The target is a DUF1707 domain-containing protein from Synechococcaceae cyanobacterium SM2_3_1, and the sequence used here may be just one domain of it. The site spans helices that mix acidic and nonpolar side chains, along with nearby loops, including the stretch at the end of the chain.

Target sequence: MDIASVRAIVDRALADGKLTAAEHDEIEAAILADGVVTVEEMELLESIAEQVRQGQIELIGPDGRPV

The binder is a nanobody, which starts as: QVQLVESGGGLVQAGDSLRLSCAASGRTDIIYGVAWFRQAPGKEREFVAAILRRTGITYYADSVRGRFTISKDNAKNTVNLRMNSLKSEDTAIYYCAAAVFLILPSIPKPEGYDYWGQGTQVTVSS

Co-folded model of the target and the binder:
Amino acid sequence: MDIASVRAIVDRALADGKLTAAEHDEIEAAILADGVVTVEEMELLESIAEQVRQGQIELIGPDGRPV
Amino acid sequence: QVQLVESGGGLVQAGDSLRLSCAASGRTDIIYGVAWFRQAPGKEREFVAAILRRTGITYYADSVRGRFTISKDNAKNTVNLRMNSLKSEDTAIYYCAAAVFLILPSIPKPEGYDYWGQGTQVTVSS
């Protein structure tokens, strides 16, 4: 996974409290880039997943509206 | 907003094939991934397979890899599980589940999924 790309998306989502469908796709694409997930990368993914679950990051659907 | 209905379960013999279908309705545009889970009597709900909506990437539990195939329909409202070379150990209620947010650590975990179907029984006799 390209950790720099994922970290940039995470930082953006934390700054505005929103994660879009396109950003979700970019995270997945970064994971697929080499198929290897480091401990640091897994911790980053778990952190953003927890923040979504807790409501700290709002999911934005493909139509631009909250999920 | 999302309703899931499983179909295709039944009683089959070991070695047979079976295809399960999961039909989604409601606000299906928010679905990011769809998975099948199964639960045998006295056991916890077990991950079987998942497919991500936008990329088509699939994940499989080791116990079914090479025997089961998850796929999505061109209409994008139906996800199928083709089960080949069935064994008595595959006997379970099979559940379709959908997630609006799904990333790698959550894929095999029931807690990663927001909507669930009612389940369809698959019984494999020897």

Structures and shifts in binding alike come from computation, and none is measured. Numbering runs sequentially along each chain and follows no antibody scheme. Every change is made in the nanobody, whose binding loops are CDR1, CDR2 and CDR3. Each variant is built on and compared with the current lead, the best design so far.

Problem: What comes of changing I to V at position 30 in CDR1 and I to T at position 57 in CDR2?

Solution: Predicted binding stays about the same, so the starting design remains the current lead. V30, one carbon shorter than isoleucine, still rests against the target's V67. T57 only grazes the target's L32, where I57 sits snugly, which suggests that this nonpolar contact contributes little.

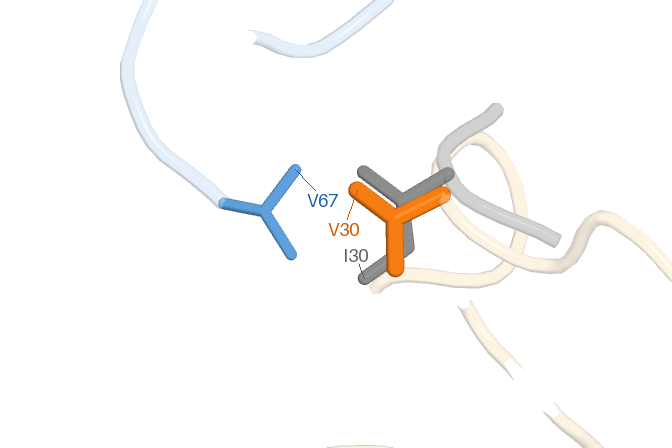
I to V at position 30 beside target V67, with the old side chain gray, the new one orange and the target's residues blue. Here and below, any dashes link polar atoms that lie close in one sampled model; the description keeps to bonds found in a majority of the models.

Problem: How does Y to R at position 32, in CDR1, affect binding?

Solution: It is predicted to improve binding, and this variant becomes the current lead. Tyrosine lies against the target's H24 and E28 and hydrogen bonds to E28. Arginine stays against H24, hydrogen bonds to it and forms a salt bridge with the target's D25. A long, positive side chain plausibly suits this acidic helix. Nearby, the binder's R27 gains a hydrogen bond to the backbone of the target's R65, though this comes with two positive charges close together.

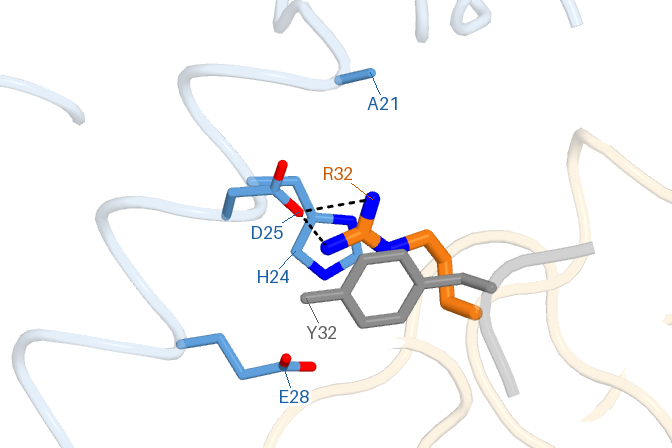
Y to R at position 32, with target A21, H24, D25 and E28.

Problem: What if CDR1 takes R to N at position 27 and D to N at position 29?

Solution: The pair is predicted to impair binding and is dropped. N27 loses arginine's salt bridge with the target's D63 and its hydrogen bonds to the backbone of R65 and P66. N29 removes a negative charge near D63 but scarcely reaches the target's P62. The lost contacts probably outweigh any relief from repulsion.

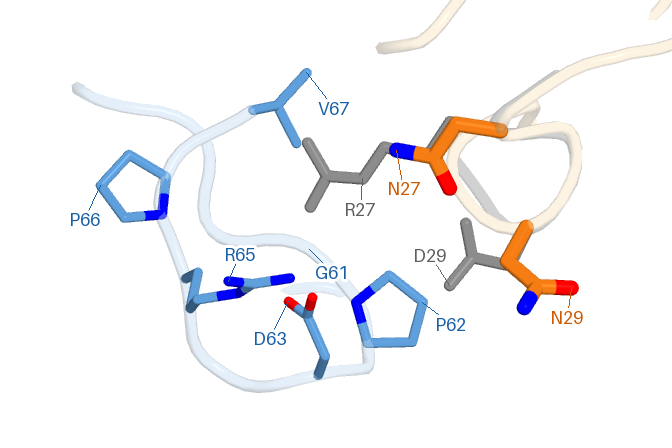
R to N at position 27 and D to N at position 29, with target P62, D63, R65 and P66.

Problem: How does the nanobody fare with R to G at position 54 in CDR2 and P to A at position 105 in CDR3?

Solution: Predicted binding is impaired, and the current lead stands. Glycine gives up the salt bridge from R54 to the target's D25, while alanine gives up proline's fit against the target's M42, L45 and E46. Both changes may also loosen their loops, and their costs cannot be separated.

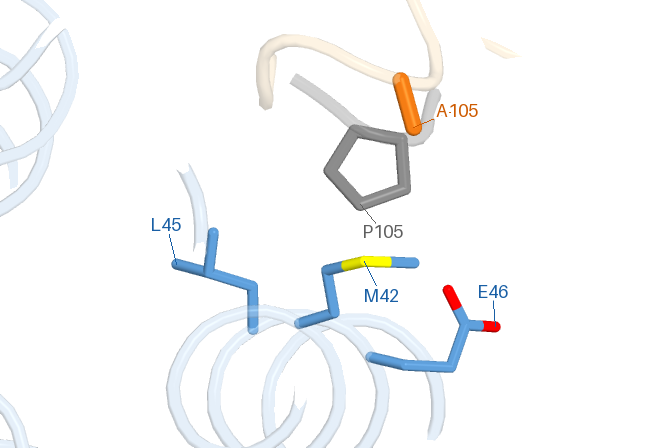
P to A at position 105, with target M42, L45 and E46.

Problem: What follows from R to Y at position 27 together with F to L at position 101, in CDR3?

Solution: These changes are predicted to impair binding, so neither is kept. Y27 hydrogen bonds to the target's D63 but lacks arginine's salt bridge and backbone bonds. L101 keeps the target's H24, A49, V52 and L59 while losing L19 and I48. Either loss could be responsible, despite some new packing elsewhere.

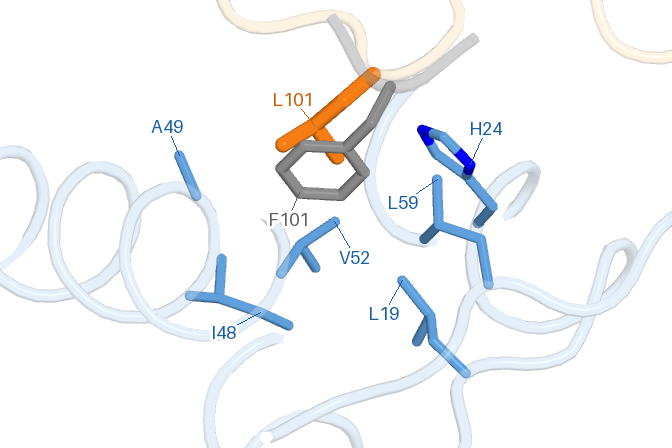
F to L at position 101, among target L19, H24, I48, A49, V52 and L59.

Problem: What about R to Y at position 32, combined with A to G at position 99 in CDR3?

Solution: The combination is predicted to impair binding and is set aside. Tyrosine touches the target's H24 and hydrogen bonds to D25, but cannot form arginine's salt bridge. Position 99 makes no lasting contact with either residue in place. The missing charge is the likely cause, although glycine could also unsettle CDR3.

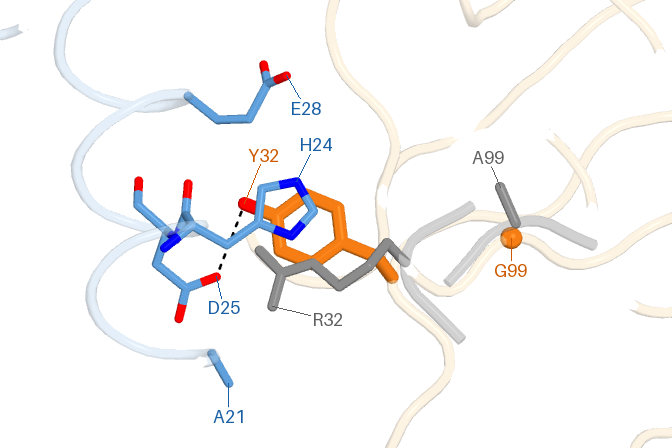
R to Y at position 32 and A to G at position 99, with target A21, H24, D25 and E28.

Problem: What does F to I at position 101 do?

Solution: It leaves predicted binding essentially unchanged, and the current lead keeps F101. Isoleucine holds on to the target's H24, V52 and L59 but loses L19, I48 and A49, while the binder's L104 picks up the target's L32. This largely nonpolar patch does not seem to require an aromatic ring.

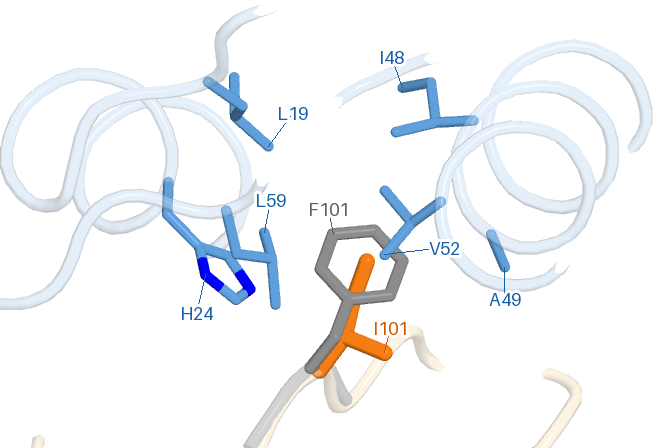
F to I at position 101, among target L19, H24, I48, A49, V52 and L59.

Problem: What is the effect of R to T at position 32?

Solution: Threonine is predicted to impair binding, so arginine stays. T32 still touches and hydrogen bonds to the target's H24, but the salt bridge with D25 disappears. The binder's R27 also loses its bonds to the target's backbone at R65 and P66. Arginine at 32 thus appears to supply a useful charge and may help position the rest of CDR1.

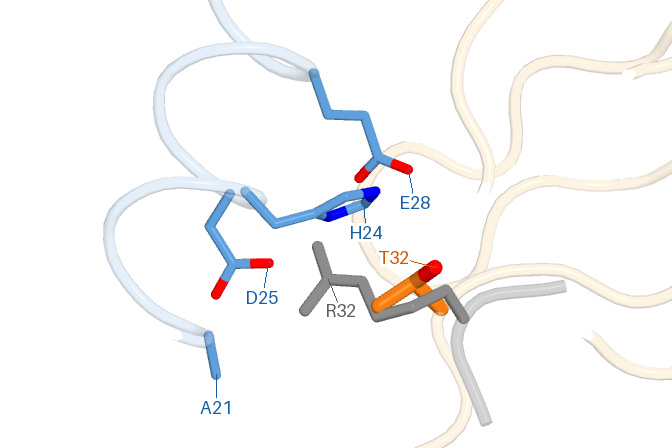
R to T at position 32, with target A21, H24, D25 and E28.

Problem: How does I to N at position 103, in CDR3, turn out?

Solution: This change is predicted to improve binding and joins the current lead. Isoleucine sits against the target's L45 and A49. Asparagine keeps A49 and reaches the target's E46 with a hydrogen bond. An amide may suit this border between nonpolar and acidic surface, even though the binder's F101 and P105 each shed some packing.

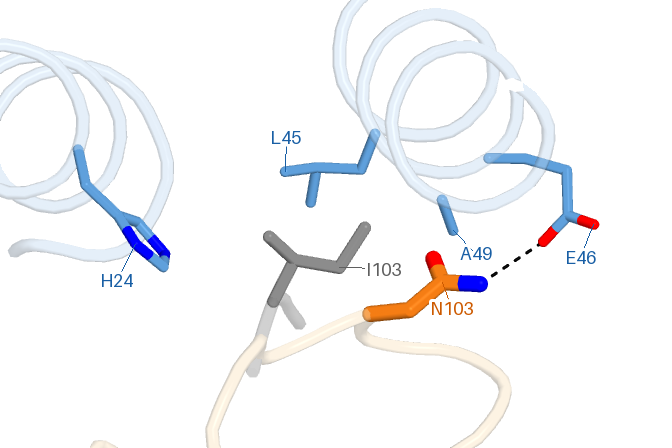
I to N at position 103, with target H24, L45, E46 and A49.

Problem: What happens with R to Y at position 32 and R to Y at position 54?

Solution: Together they are predicted to impair binding severely, and both are discarded. In the current lead, both arginines form salt bridges with the target's D25, and R32 also pairs with E28. The variant cannot be placed reliably on the target, so its contacts are unknown. Removing both positive charges from this acidic patch is a plausible cause.

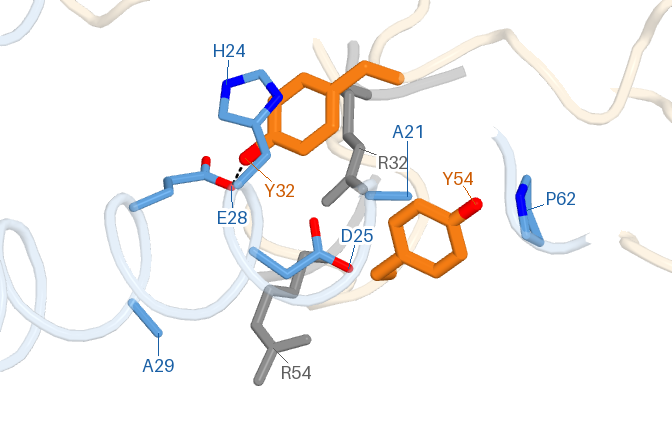
R to Y at positions 32 and 54, with target residues including H24, D25 and E28.

Problem: With N103 in place, what does F to I at position 101 do?

Solution: Predicted binding again holds level, and the current lead is unchanged. Isoleucine covers the target's H24, I48, A49 and L59, as phenylalanine does, and adds V52. The binder's R32 and the backbone of its L102 gain hydrogen bonds to H24. Extra contacts do not always bring a better prediction.

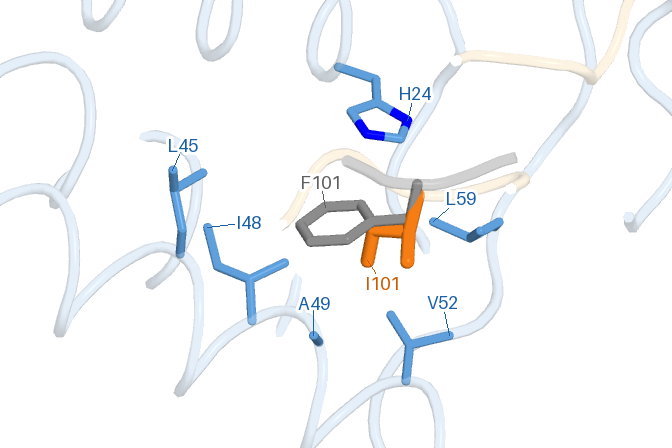
F to I at position 101, among target H24, L45, I48, A49, V52 and L59.

Problem: What results from R to W at position 27 and F to K at position 101?

Solution: Predicted binding is greatly impaired, and the variant is dropped. No trustworthy bound arrangement emerges, so only the old contacts offer clues. Tryptophan cannot replace the salt bridge from R27 to the target's D63, and lysine would bring a charge among the target's nonpolar I48, A49 and L59. Either could be costly.

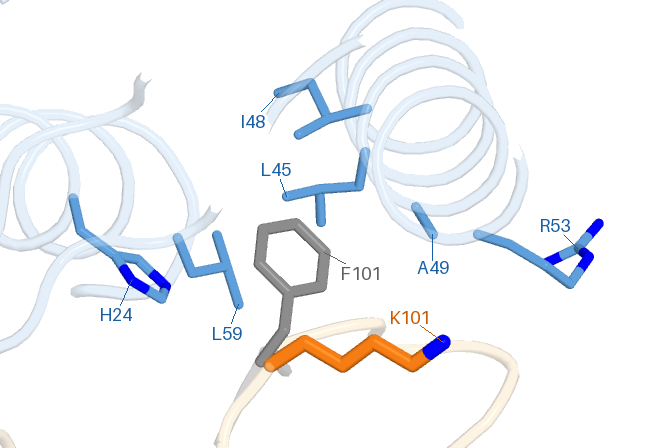
F to K at position 101, with the variant laid onto the earlier design's pose beside target H24, L45, I48, A49, R53 and L59.

Problem: How do T to W at position 55, in CDR2, and N to F at position 103 play out?

Solution: They are predicted to impair binding sharply and are not kept. T55 only brushes the target, whereas tryptophan lies on its E28, A29 and L32. F103 abandons the hydrogen bond to the target's E46 and settles against H24, I27, E28 and L45. The added packing does not explain so large a setback, though two bulky rings may be hard to accommodate around the charged E28.

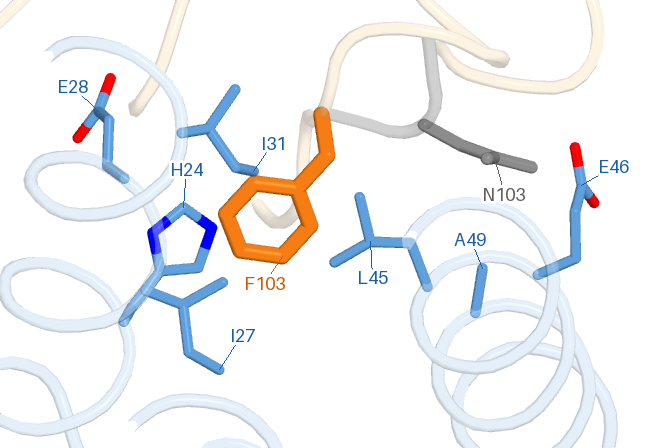
N to F at position 103, with target residues including H24, I27, E28, L45 and E46.

Problem: What if R to H at position 32 is paired with N to G at position 103?

Solution: A large impairment of binding is predicted, so the current lead stands. The variant's placement is too uncertain to read contacts from. Histidine, shorter and mostly neutral, is unlikely to reproduce arginine's salt bridges with the target's D25 and E28, and glycine has no side chain to offer the target's E46.

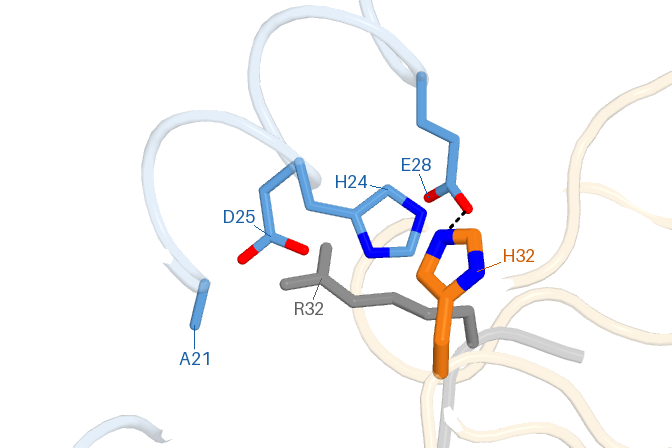
R to H at position 32, with target A21, H24, D25 and E28.

Problem: What comes of F to I at position 101 alongside L to F at position 102, both in CDR3?

Solution: The pair is predicted to improve binding and is carried into the current lead. L102 rests only on the target's L32, whereas F102 spreads across E28, I31, L32 and L45, and its backbone hydrogen bonds to H24. I101 stays in its patch, trading the target's L59 for V52. Since isoleucine alone makes little difference, the broader ring at 102 probably drives the gain, perhaps helped by its smaller neighbor.

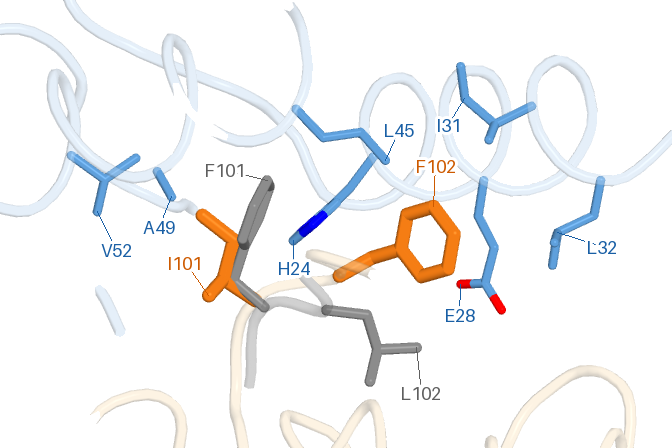
F to I at position 101 and L to F at position 102, with target H24, E28, I31, L32, L45, A49 and V52.

Problem: How does T to S at position 55 affect the design?

Solution: No appreciable shift in binding is predicted, and threonine stays. Both side chains merely skim the target's E28 and L32, so the methyl group that serine lacks seems to have little to do here.

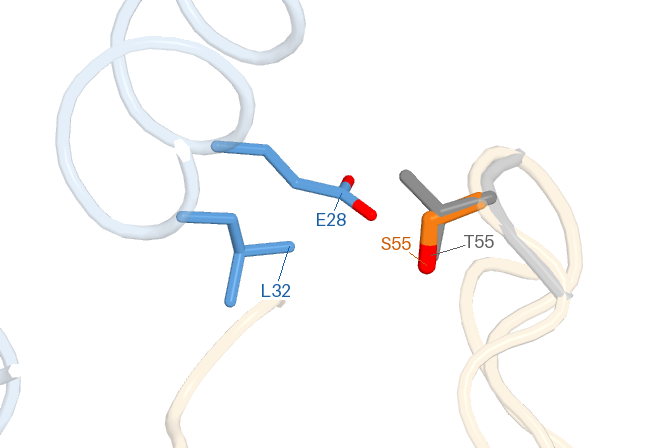
T to S at position 55, beside target E28 and L32.

Problem: What happens when CDR3 takes V to T at position 100 and I to L at position 107?

Solution: Binding is predicted to improve, making this variant the current lead. Threonine, similar in shape to valine but more polar, keeps the contact with the target's V67. Neither residue at 107 steadily touches the target. The binder's I101 exchanges the target's I48 for L59, and the binder's L104 leaves the target's L32. These contacts do not explain the gain, and neither change can be credited alone.

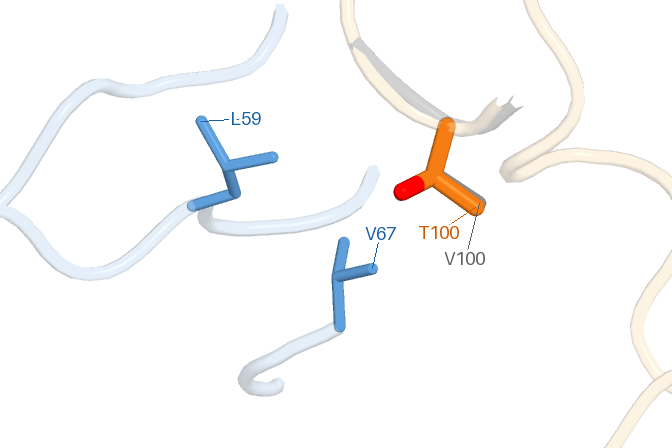
V to T at position 100, beside target L59 and V67.

Problem: What follows from F to L at position 102 and N to D at position 103?

Solution: These changes are predicted to impair binding greatly, and neither is adopted. Leucine keeps the backbone bond to the target's H24 and the contacts with E28 and L45, but loses I31 and L32. N103 by now rests on the target's L45 and A49. Aspartate loses L45 and gains a salt bridge with the target's R53. Thinner packing, a negative charge near the target's E46, or both may outweigh that bridge.

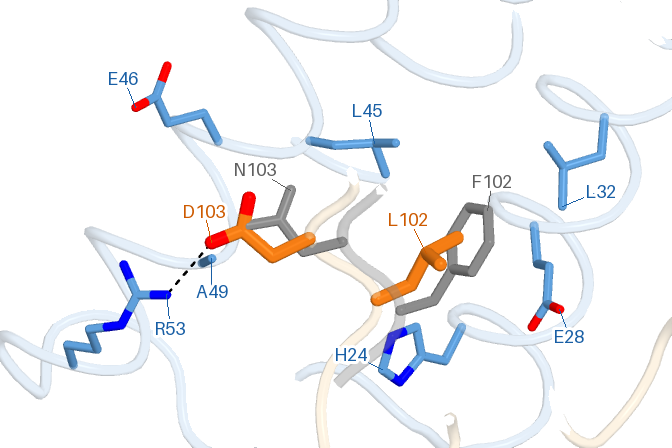
F to L at position 102 and N to D at position 103, with target H24, E28, L32, L45, E46, A49 and R53.

The best design overall carries R32, T100, I101, F102, N103 and L107, and is predicted to bind far better than the start, with a confidently modelled interface.

Its sequence is: QVQLVESGGGLVQAGDSLRLSCAASGRTDIIRGVAWFRQAPGKEREFVAAILRRTGITYYADSVRGRFTISKDNAKNTVNLRMNSLKSEDTAIYYCAAATIFNLPSLPKPEGYDYWGQGTQVTVSS

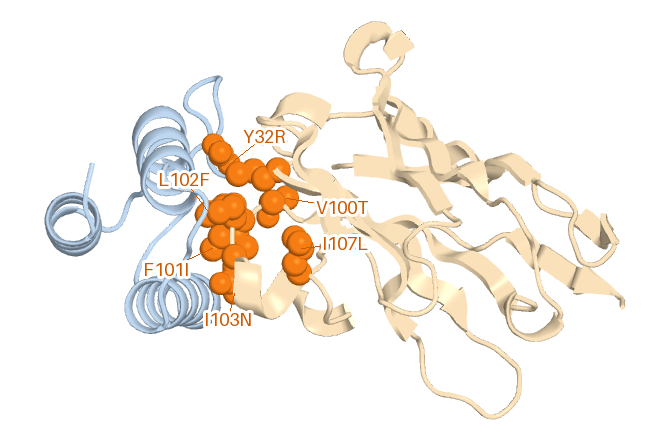
The whole final complex, with the target pale blue, the binder pale orange and side chains that differ from the start as orange spheres.

The predictions favor a binder that meets this target's acidic residues with arginines. R32 has the clearest support, pairing with the target's D25 and E28 and hydrogen bonding to H24. The binder's R54 also pairs with D25, and its R27 holds the target's D63 and nearby backbone, although the evidence for those two comes from paired changes.

In CDR3, they favor nonpolar side chains against the helices: isoleucine or phenylalanine at 101, phenylalanine at 102, and the retained L104 and P105 over the target's M42 and L45. Position 103 does best with asparagine, although its hydrogen bond to the target's E46 does not persist in the final design. T100 and L107 help as a pair, while positions 30, 55 and 57 tolerate smaller residues. The changes to avoid are removing the arginines and, judging from paired changes only, placing a charge at 101 or 103, putting bulky rings at 55 and 103, or trimming 102 or 105.